Mutations in a minibinder against a Peptidase M15A C-terminal domain-containing protein

The target is a Peptidase M15A C-terminal domain-containing protein, and its sequence here is: MMNDNLFNEIDLSERLSPHFTVGEMMRSGEAVKRRIKNVPKTEGRDGEVLREEVMENLKALCECVLEPLRRHVGRVIVTSGYRSPVLNKAIHGAFDSQHLRGEAVDIHVTGAEMCRKYATVLRQTDFDQMILEPLEATCKRWIHISYRRDGRNRHQILGEK
The binder is a minibinder of 70 residues, and its starting sequence is: SLEELLYNFYTGYSELKDYLKQRKKEGMSEEKVQKLTDEYFSNYSDEELEMFAKEHPEFAKDIEKYLKNR

Predicted starting complex, target first:
């Protein structure tokens, strides 16, 4: 008997790198609130970035950016990684967001000192775009960090000033 | 190249707007939103920004605001 699940089962506990799992990269509070299944499809419409490419991009991001960060700062909390097209549209995300391709993550950091420490480590990676809050912010911080597997990484940093 | 410059601008600004939208939901002030937006545009010359506004009218208002107010 064939399972009618159109998304094919995905193993969320599978590791993309020594310290990061598939499930961590699919995590989304917005998806939970909206009851959206936030996993990449194995088949889809023209132009949709599918599971194989998303997973390769996420592996590269984890290995080249997140693992180096983790080695210096300890546990890294990913608050948003991959965004499915349905989720991205629902939150009015950018049409060509790197989250759609598995090329970006938003990570949680508490406090300006830790944000500076994270940024110092991340600056040494081949990252594409890093967005920090201004360092004087008093609330929780997120760092947006991306990596392009094709090597066309911009090394762009915003929010240091 | 010109193609790469346009691509990097558009994707970079689009990602910044996504980030800022989510951070506003979590309490980021409009002042901080504007500061990061201004910082993004400050990486480009006035000539480049004028070209970006022409090539992508959906961002023109934001770019013109920056050029007028700095």
């Amino acid at each position: 008997m064939m399972n009618d699940n159109l998304f094919n089962e995905i193993d969320l506990s599978e590791r993309l790198s020594p310290h990061f799992t598939v499930g961590e990269m699919m995590r989304s509070g917005e998806a939970v609130k909206r009851r959206i299944k936030n996993v990449p499809k194995t088949e889809g419409r023209d132009g949709e970035v599918l599971r194989e490419e998303v997973m390769e991009n996420l592996k590269a991001l984890c290995e080249c950016v997140l693992e180096p960060l983790r080695r210096h700062v300890g546990r890294v909390i990913v608050t948003s990684g991959y965004r499915s097209p349905v989720l991205n549209k629902a939150i009015h995300g950018a049409f060509d967001s790197q989250h759609l391709r598995g090329e970006a993550v938003d990570i949680h950091v508490t406090g300006a000192e830790m944000c500076r420490k994270y940024a110092t480590v991340l600056r040494q990676t081949d990252f594409d775009q890093m967005i920090l809050e201004p360092l004087e912010a008093t609330c929780k911080r997120w760092i947006h960090i991306s990596y392009r597997r094709d090597g066309r990484n911009r090394h762009q940093i915003l929010g240091e000033k | 190249s010109l193609e790469e410059l346009l691509y990097n601008f558009y994707t970079g600004y689009s990602e910044l707007k996504d980030y800022l939208k989510q951070r506003k939901k979590e309490g980021m002030s409009e002042e901080k939103v504007q500061k990061l937006t201004d910082e993004y545009f400050s990486n480009y010359s006035d000539e480049e920004l004028e070209m970006f506004a022409k090539e992508h009218p959906e961002f023109a208002k934001d770019i013109e605001k920056y050029l007028k107010n700095r």
Nobody has measured binding for any of these proteins; the structures and the effects described here are all outputs of a structure prediction model.

The first variant carried Leu16Ile/Arg23Ala; the binder was now predicted to bind the target less readily. Both residues sit on the first helix. In the template, Leu16 packed against the target's Ile131 and Leu158. Arg23 lay against Glu133 and Trp142, paired its charge with Glu133, and hydrogen-bonded through its side chain to the backbone of Lys140. The model gave no reliable placement for the variant, so its new contacts can't be described. Alanine has neither the charge nor the length to replace the arginine, which probably contributed, but the isoleucine came along with it and the two effects can't be separated. The starting design remained the template.

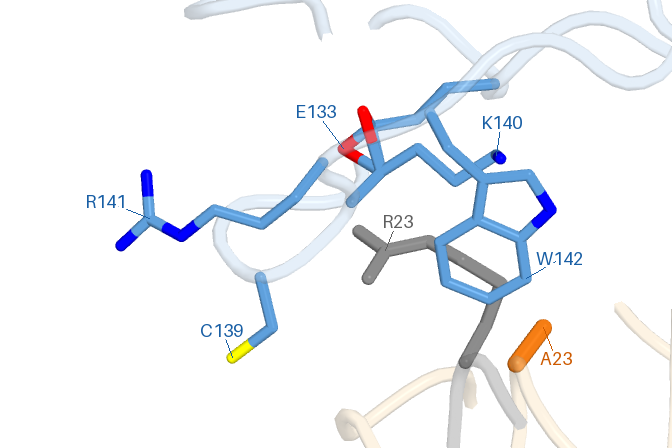
Close-up of Arg23Ala, with the old side chain in gray, the new one in orange, and the target's Glu133, Cys139, Lys140, Arg141 and Trp142 in blue. Here and below, any dashes link polar atoms that lie close in one sampled model; a bond that most other predictions lack is treated as absent in the text.

The way I see it, Lys21Asn is a gain for binding, a plain one, as far as the prediction goes. Lys21, on the first helix, had used its side chain to hydrogen-bond to the backbone of the target's His92. Asn21 made no lasting contact of its own. Nearby, the side chains of Gln22 and Lys25 both picked up hydrogen bonds to the backbone of the target's Ile91, while Arg23 gave up Glu133 and the Lys140 backbone and paired with Asp106 instead. The mutated residue lost a contact, so any benefit may have come through these neighbors, but the contacts don't settle it. Lys21Asn was carried forward as the new template.

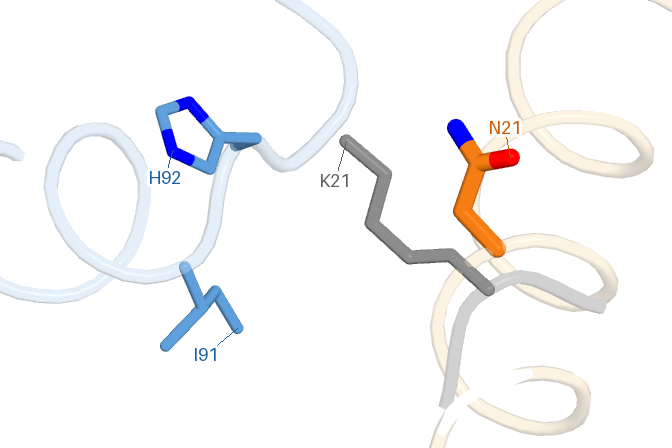
Close-up of Lys21Asn, with the target's Ile91 and His92.

Binding of the target by this binder after Arg23Tyr deteriorated sharply in the model. In the new template, Arg23 paired with the target's Asp106 and packed against Trp142. Tyr23 still lay on Trp142, added contact with Glu133, and hydrogen-bonded through its side chain to the backbone of Trp142. Tyr19 and Gln22 also moved onto that tryptophan, while Glu15 lost His144 and Met28 lost Glu133. The aromatic ring therefore found plenty to touch. What it couldn't supply was a positive charge for the acidic residues nearby, and that is the likeliest reason for the drop. The template kept its arginine.

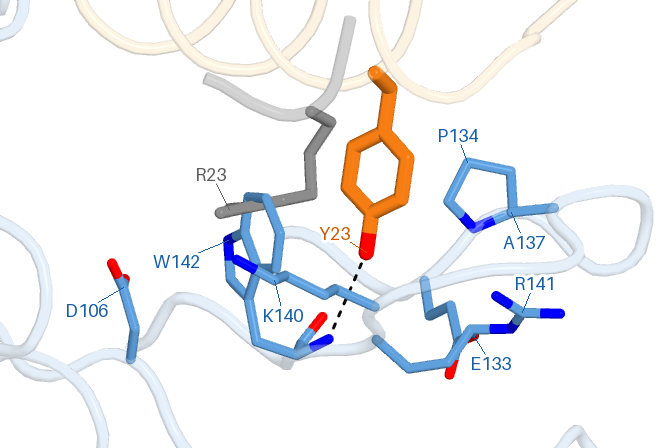
Close-up of Arg23Tyr, with the target's Asp106, Glu133, Pro134, Ala137, Lys140, Arg141 and Trp142.

Next came Asn8Asp/Arg23Tyr; the binder was now predicted to bind the target far less readily. Asn8 is near the start of the first helix, where its backbone hydrogen-bonded to the target's Arg154 and its side packed against the same residue. Arg23 still had its charge pair with Asp106 and its packing on Trp142. The model couldn't place this variant dependably. An aspartate beside an arginine is not an obvious problem, and the tyrosine had already done badly alone, so the loss of charge at 23 may account for much of this result. What Asp8 did by itself remains unknown. The template was unchanged.

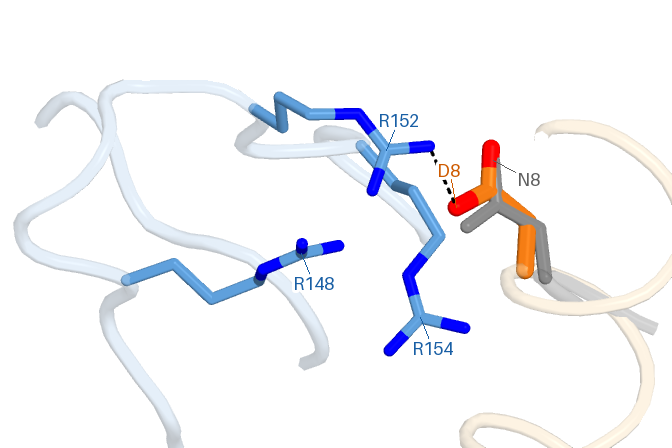
Close-up of Asn8Asp, with the target's Arg148, Arg152 and Arg154.

The way I see it, Glu4Asp/Arg23Tyr is a loss for binding, and a large one by the model's reckoning. Glu4, close to the beginning of the first helix, had only grazed the target's Arg152. Aspartate keeps the negative charge on a side chain one carbon shorter, a mild change at a residue that was doing little. Arg23, by contrast, supplied the pairing with Asp106 and the contact with Trp142. Again no trustworthy arrangement came out, so there are no new contacts to compare. The tyrosine is the more likely culprit, given its result alone, but this variant doesn't prove it. The template stayed put.

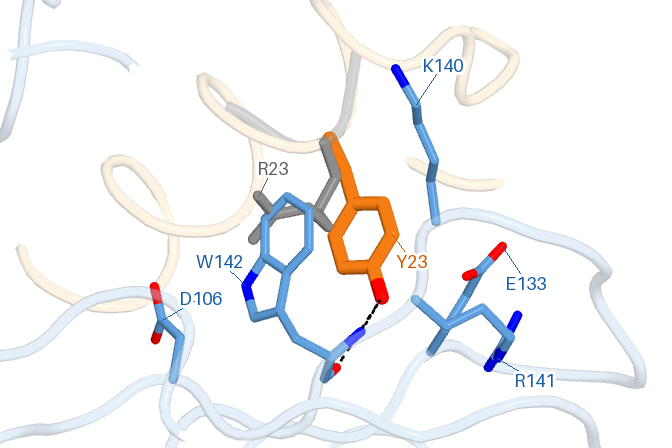
Close-up of Arg23Tyr, made together with Glu4Asp, with the target's Asp106, Glu133, Lys140, Arg141 and Trp142.

Binding of the target by this binder after Thr11Gln/Lys32Arg improved greatly in the prediction. Thr11, on the first helix, had a single hydrogen bond to the target's Arg154. Gln11 kept that bond, added a side-chain hydrogen bond to the backbone of Asp96, and packed against Gln98. Lys32, on the second helix, had rested on Ala137; Arg32 rested on Pro134 instead. Elsewhere, Tyr7 gained a hydrogen bond to Asp96, and Arg23 returned from Asp106 to Glu133. Glutamine's longer polar side chain plausibly explains the extra reach at position 11, but the mutations were made together and neither can claim the gain. Both entered the template.

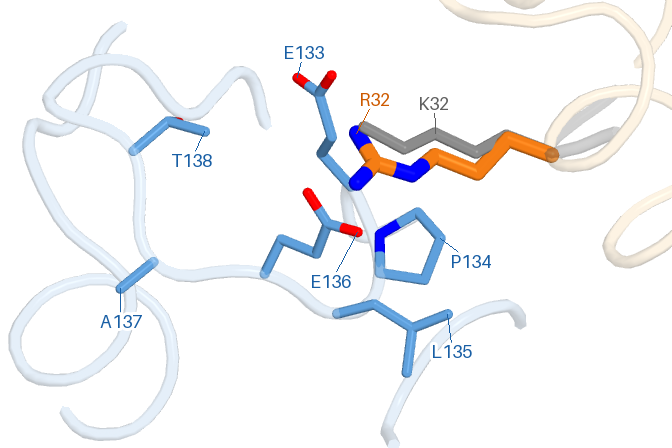
Close-up of Lys32Arg, with the target's Glu133, Pro134, Leu135, Glu136, Ala137 and Thr138.

Then Glu4Leu/Leu16Glu was made on this new template; the binder now binds the target far less readily, according to the model. Leu16 had packed against the target's Ile131 and Leu158, and Glu16 kept no lasting contact. Leu4 did find partners, packing against Val73, Met114 and Lys117, but it did so in a different pose, with the binder sitting elsewhere on the target. A charged side chain is poorly suited to a greasy patch such as Ile131 and Leu158, which may be why the original arrangement was abandoned. With two mutations and a new pose, the blame can't be divided. Neither was kept.

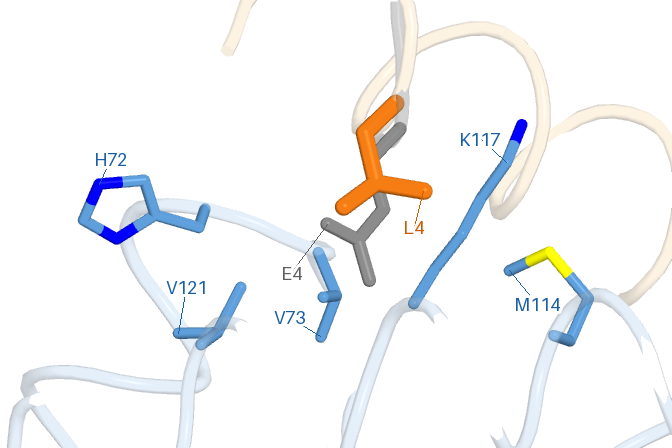
Close-up of Glu4Leu, with the old binder laid onto the new pose and the target's His72, Val73, Met114, Lys117 and Val121.

The way I see it, Lys35Tyr is a loss for binding, and the model predicts a heavy one. Position 35 is on the second helix, and in the template its lysine had no lasting contact with the target. Tyr35 managed only a slight touch on Lys161. The differences appeared on the first helix: Tyr7 lost its hydrogen bond to Asp96, Gln11 lost the one to Arg154, and Leu16 no longer packed on Ile131. New packing by Tyr7 on Arg148, Tyr10 on Asp96 and Glu15 on Gln98 didn't compensate. Why a change at such a quiet position should disturb the other helix isn't evident from the contacts. Lys35 stayed in the template.

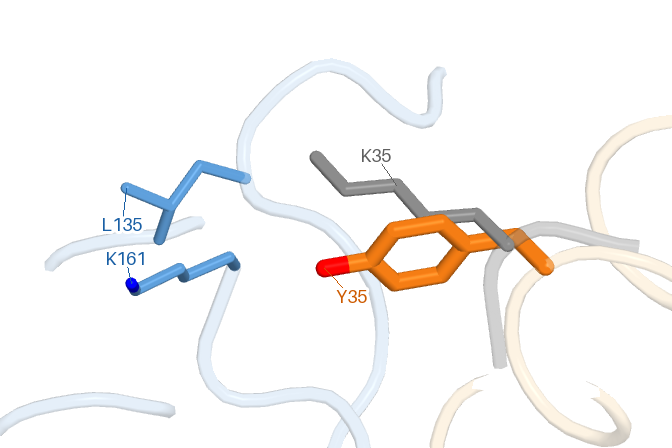
Close-up of Lys35Tyr, with the target's Leu135 and Lys161.

Binding of the target by this binder after Glu39Val deteriorated strongly, again as a prediction. Glu39, on the second helix, had packed against the target's Leu158 and used its side chain to hydrogen-bond to the backbone of Gly159. Val39 only brushed Gly159. Valine can't form a side-chain hydrogen bond, so that loss is the simplest explanation. Asn8 also lost both its backbone hydrogen bond to Arg154 and its packing there, and Gln11 exchanged the Asp96 backbone for a hydrogen bond to Gln129. Glu15 and Tyr19 gained packing on Gln129 and Glu133. The template kept the glutamate.

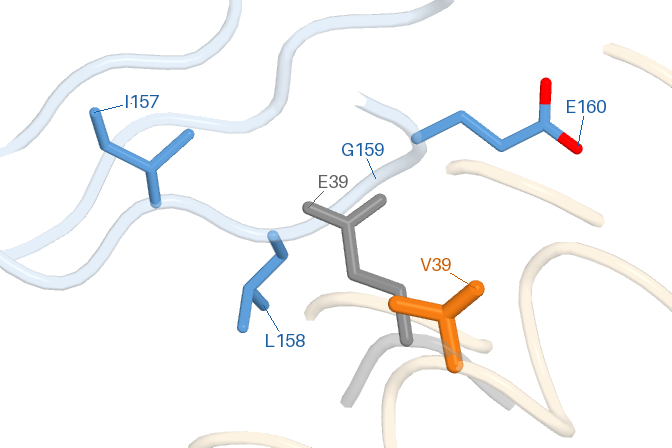
Close-up of Glu39Val, with the target's Ile157, Leu158, Gly159 and Glu160.

Gln11Val/Arg23Lys followed; the binder was now predicted to bind the target much less readily. Gln11 had been hydrogen-bonded to the target's Arg154 and to the backbone of Asp96, with packing on Gln98. Arg23 had paired with Glu133 and packed on it and on Trp142. The model offered no dependable pose, so only the old contacts can be discussed. Valine can't hydrogen-bond through its side chain, which could have cost the design those links at position 11. Lysine keeps the positive charge at 23, so charge alone wouldn't explain a fault there, and the pair leaves the two effects mixed. The template carried on as before.

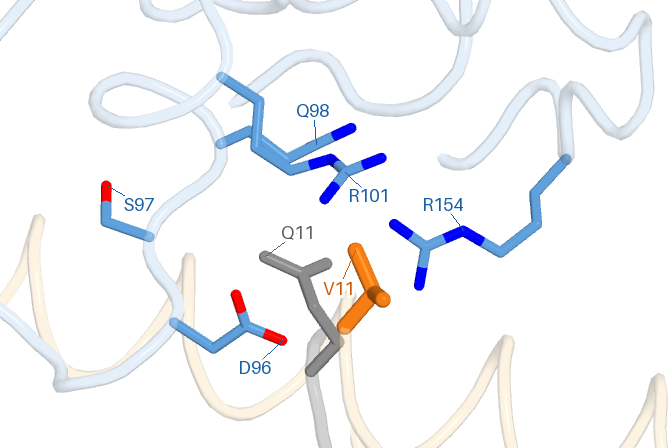
Close-up of Gln11Val, with the target's Asp96, Ser97, Gln98, Arg101 and Arg154.

The way I see it, Glu15Ser/Leu36Val is a loss for binding, with a large predicted effect. Glu15, on the first helix, had hydrogen-bonded to the target's Ser97 and to the backbone of Gln98, and had packed against Ser97 and His144. Leu36, on the second helix, had packed against Pro134 and Leu158. No reliable placement was obtained for the variant. Serine is short and uncharged, so it may not have been able to reach what the glutamate reached; valine is only a little smaller than leucine. That makes Ser15 the easier one to suspect, though nothing here separates them. Both original residues stayed.

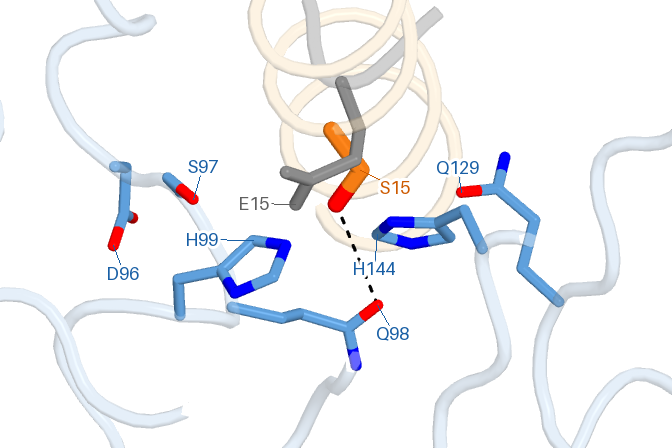
Close-up of Glu15Ser, with the target's Asp96, Ser97, Gln98, His99, Gln129 and His144.

Binding of the target by this binder after Leu36Arg deteriorated markedly in the model. Leu36 had packed against the target's Pro134 and Leu158. Arg36 exchanged that packing for side-chain hydrogen bonds to the backbone of Leu132 and Leu158. Farther away, the backbone hydrogen bonds from Asn8 to Arg154 and from Gly12 to Gln129 both disappeared, as did Arg23's charge pair with Glu133. A charged side chain is a poor replacement for a greasy one beside proline and leucine, and the new hydrogen bonds evidently didn't make up for it in the prediction. The leucine was retained.

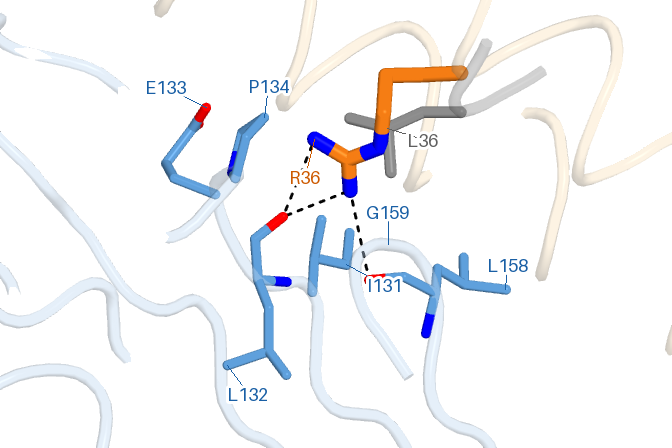
Close-up of Leu36Arg, with the target's Ile131, Leu132, Glu133, Pro134, Leu158 and Gly159.

With Gln11Leu, a single mutation on the first helix, the binder now binds the target far less readily in the model's estimate. Leu11 packed against the target's Gln98, Arg148 and Arg154, so it was hardly idle. It lost the hydrogen bonds that Gln11 had made to Arg154 and to the Asp96 backbone, and Tyr7 lost its own to Asp96. Tyr10 and Glu15 gained some packing, and Lys25 hydrogen-bonded to the backbone of Ile91. The surroundings of position 11 are largely polar, and a greasy side chain probably can't satisfy them. Gln11 remained in the template.

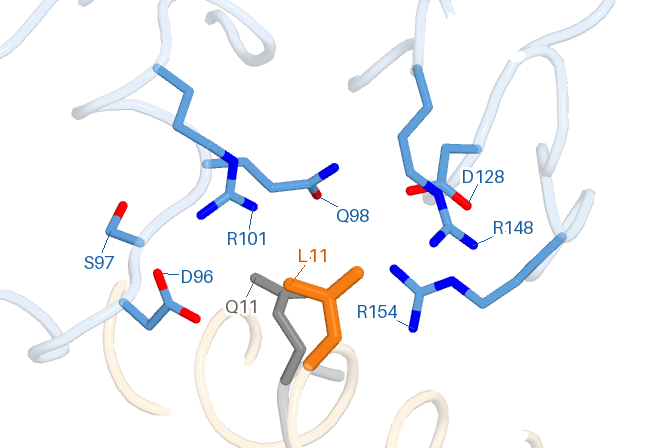
Close-up of Gln11Leu, with the target's Asp96, Ser97, Gln98, Arg101, Asp128, Arg148 and Arg154.

The way I see it, Gly12Tyr is a loss for binding, and the model makes it a large one. Gly12 is on the first helix, where its backbone hydrogen-bonded to the target's Gln129. Tyr12 lost that bond but gained hydrogen bonds to Asp128 and Arg154, along with packing on Asp128, Gln129, Arg154 and Gln156. Asn8 exchanged its backbone hydrogen bond to Arg154 for one from its side chain. On contacts alone this looks like a richer interface, so the count of new partners misleads. The likeliest reason is size, since a bulky ring replaced the smallest residue at a close approach. Glycine stayed.

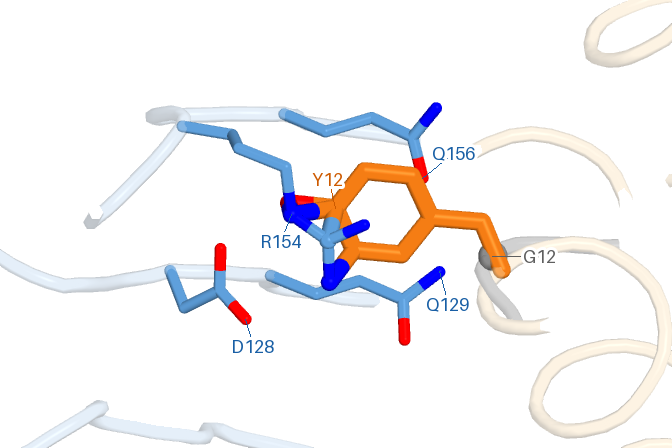
Close-up of Gly12Tyr, with the target's Asp128, Gln129, Arg154 and Gln156.

Binding of the target by this binder after Gln22Val/Tyr40Ile deteriorated severely, by the model's account. Gln22, on the first helix, had used its side chain to hydrogen-bond to the backbone of the target's Ile91; Val22 merely skimmed that residue. Tyr40, on the second helix, had packed against Gln156 and Leu158, and Ile40 packed against the same two. Tyr7 lost its hydrogen bond to Asp96 and Gln11 its bond to Arg154, while Asn21 gained one to the backbone of His92. Valine's inability to hydrogen-bond is a visible defect, but the loss of tyrosine's ring may matter too. The template retained both residues.

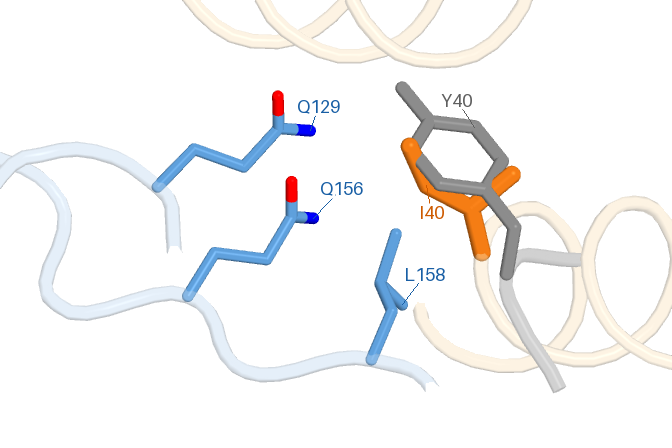
Close-up of Tyr40Ile, with the target's Gln129, Gln156 and Leu158.

Another pair on the first helix was Tyr7His/Leu16Ile; the binder now binds the target far less readily, if the model is right. Tyr7 had hydrogen-bonded to the target's Asp96 and packed against it. Leu16 had filled the space against Ile131 and Leu158. The variant had no pose worth interpreting. Isoleucine is as greasy as leucine but branches closer to the backbone, so it may fit the same patch less well; histidine is smaller than tyrosine and may not have reached Asp96 in the same way. Either could be responsible, and the contacts can't choose between them. The template stood.

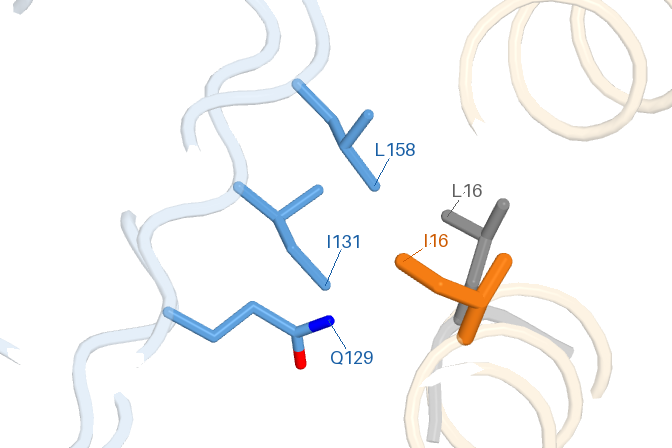
Close-up of Leu16Ile, with the target's Gln129, Ile131 and Leu158.

The way I see it, Glu15Gln is a loss for binding, predicted to be large despite the close likeness of the two side chains. Gln15 kept its hydrogen bond to the backbone of the target's Gln98, added one to the backbone of Asp96, and packed against Ser97 and Gln98. It lost the hydrogen bond to the Ser97 side chain and the packing on His144. Around it, Tyr7 lost its hydrogen bond to Asp96, and Gln11 lost both Gln98 and Arg154. Asp18 gained a hydrogen bond to Ser97. The main chemical difference is the missing negative charge, so that is my best guess at the cause. Glu15 was kept.

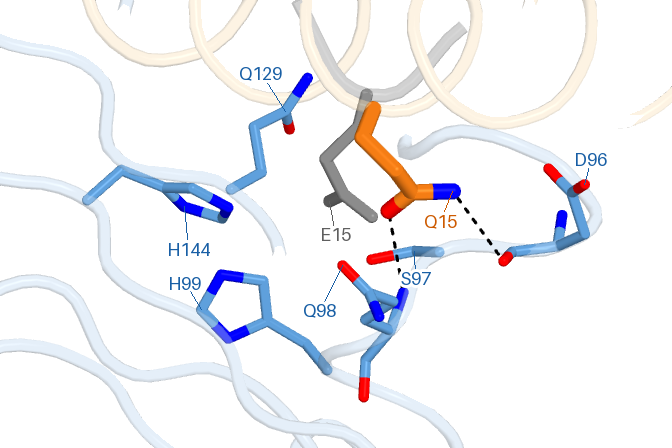
Close-up of Glu15Gln, with the target's Asp96, Ser97, Gln98, His99, Gln129 and His144.

Binding of the target by this binder after Met28Tyr/Leu36Tyr deteriorated in the prediction, plainly rather than drastically. Met28, in the loop between the helices, had only skirted the target's Glu133 and Pro134; Tyr28 hydrogen-bonded to Glu133. Tyr36 packed more widely than Leu36 had, against Ile131, Leu132, Pro134, Leu158 and Gly159, and its side chain hydrogen-bonded to the Leu132 backbone. Against that, Tyr19 lost its hydrogen bond to the Trp142 backbone and Arg23 lost its charge pair with Glu133. The larger rings may have displaced those neighbors, though which one did so is unclear. The template was left alone.

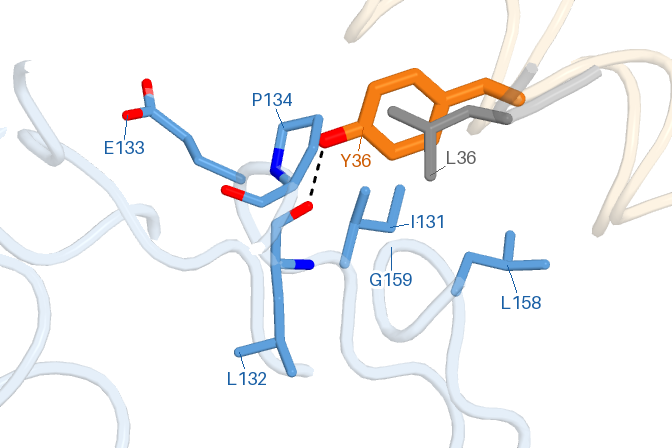
Close-up of Leu36Tyr, with the target's Ile131, Leu132, Glu133, Pro134, Leu158 and Gly159.

Position 36 was also changed by itself, in Leu36Ala; the binder now binds the target less readily, a plain loss in the model. Ala36 had no lasting contact, where Leu36 had packed against the target's Pro134 and Leu158. Asn8 lost its backbone hydrogen bond to Arg154 and its packing there, and Gln11 swapped its hydrogen bond to the Asp96 backbone for one to Gln129. Glu15 and Tyr19 picked up packing on Gln129 and Glu133. Alanine is probably just too small to fill the space that leucine filled. Leu36 stayed in the template.

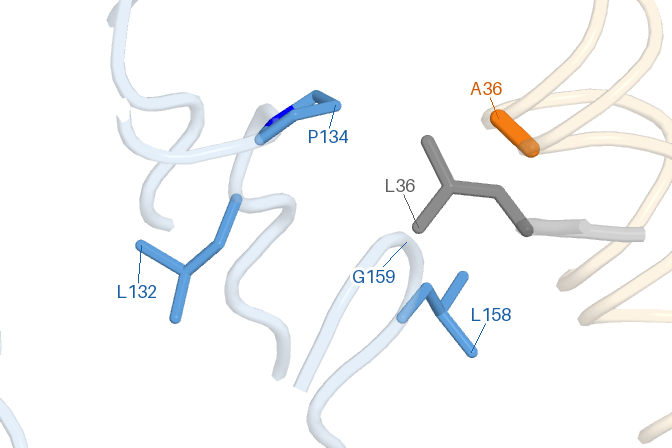
Close-up of Leu36Ala, with the target's Leu132, Pro134, Leu158 and Gly159.

The best design overall is therefore the one carrying Thr11Gln/Lys21Asn/Lys32Arg, predicted to bind far better than the starting design, with this sequence: SLEELLYNFYQGYSELKDYLNQRKKEGMSEERVQKLTDEYFSNYSDEELEMFAKEHPEFAKDIEKYLKNR

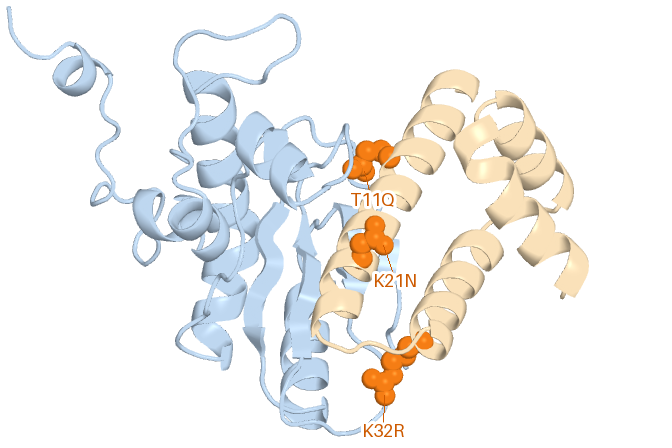
The whole final complex, with the target in pale blue, the binder in pale orange, and the side chains that differ from the start shown as orange spheres.

Taken together, the predictions favor a binder whose first helix carries most of the interface, with the second helix covering one edge. Position 11 wants a side chain that is long and polar: glutamine arrived with the largest gain, though alongside Lys32Arg, and leucine alone in its place was a large loss. Position 15 wants glutamate, since even glutamine did much worse. Position 12 is best left as glycine, with its backbone close to the target's Gln129. Position 23 favors arginine, near the target's Glu133, Asp106 and Trp142. Tyrosine there was clearly poor, while alanine and lysine were tried only in company.

The greasy contacts are centered on the target's Ile131, Pro134 and Leu158. Leucine suits position 36: alanine was too little and arginine the wrong character, while tyrosine and valine also lost, but only alongside other mutations. Leucine at 16 looks right for the same patch, though every change there was paired. On the second helix, Glu39 earns its place through the Gly159 backbone, and Lys35 is better left alone, for reasons the contacts don't reveal. Asparagine at 21 was favored even without a contact of its own.

What to avoid is trading a specific polar or charged contact for general stickiness, or putting bulk where the helix runs close to the target. Several variants touched more of the target and were still predicted to bind it worse, so a new contact is best weighed against what its neighbors give up.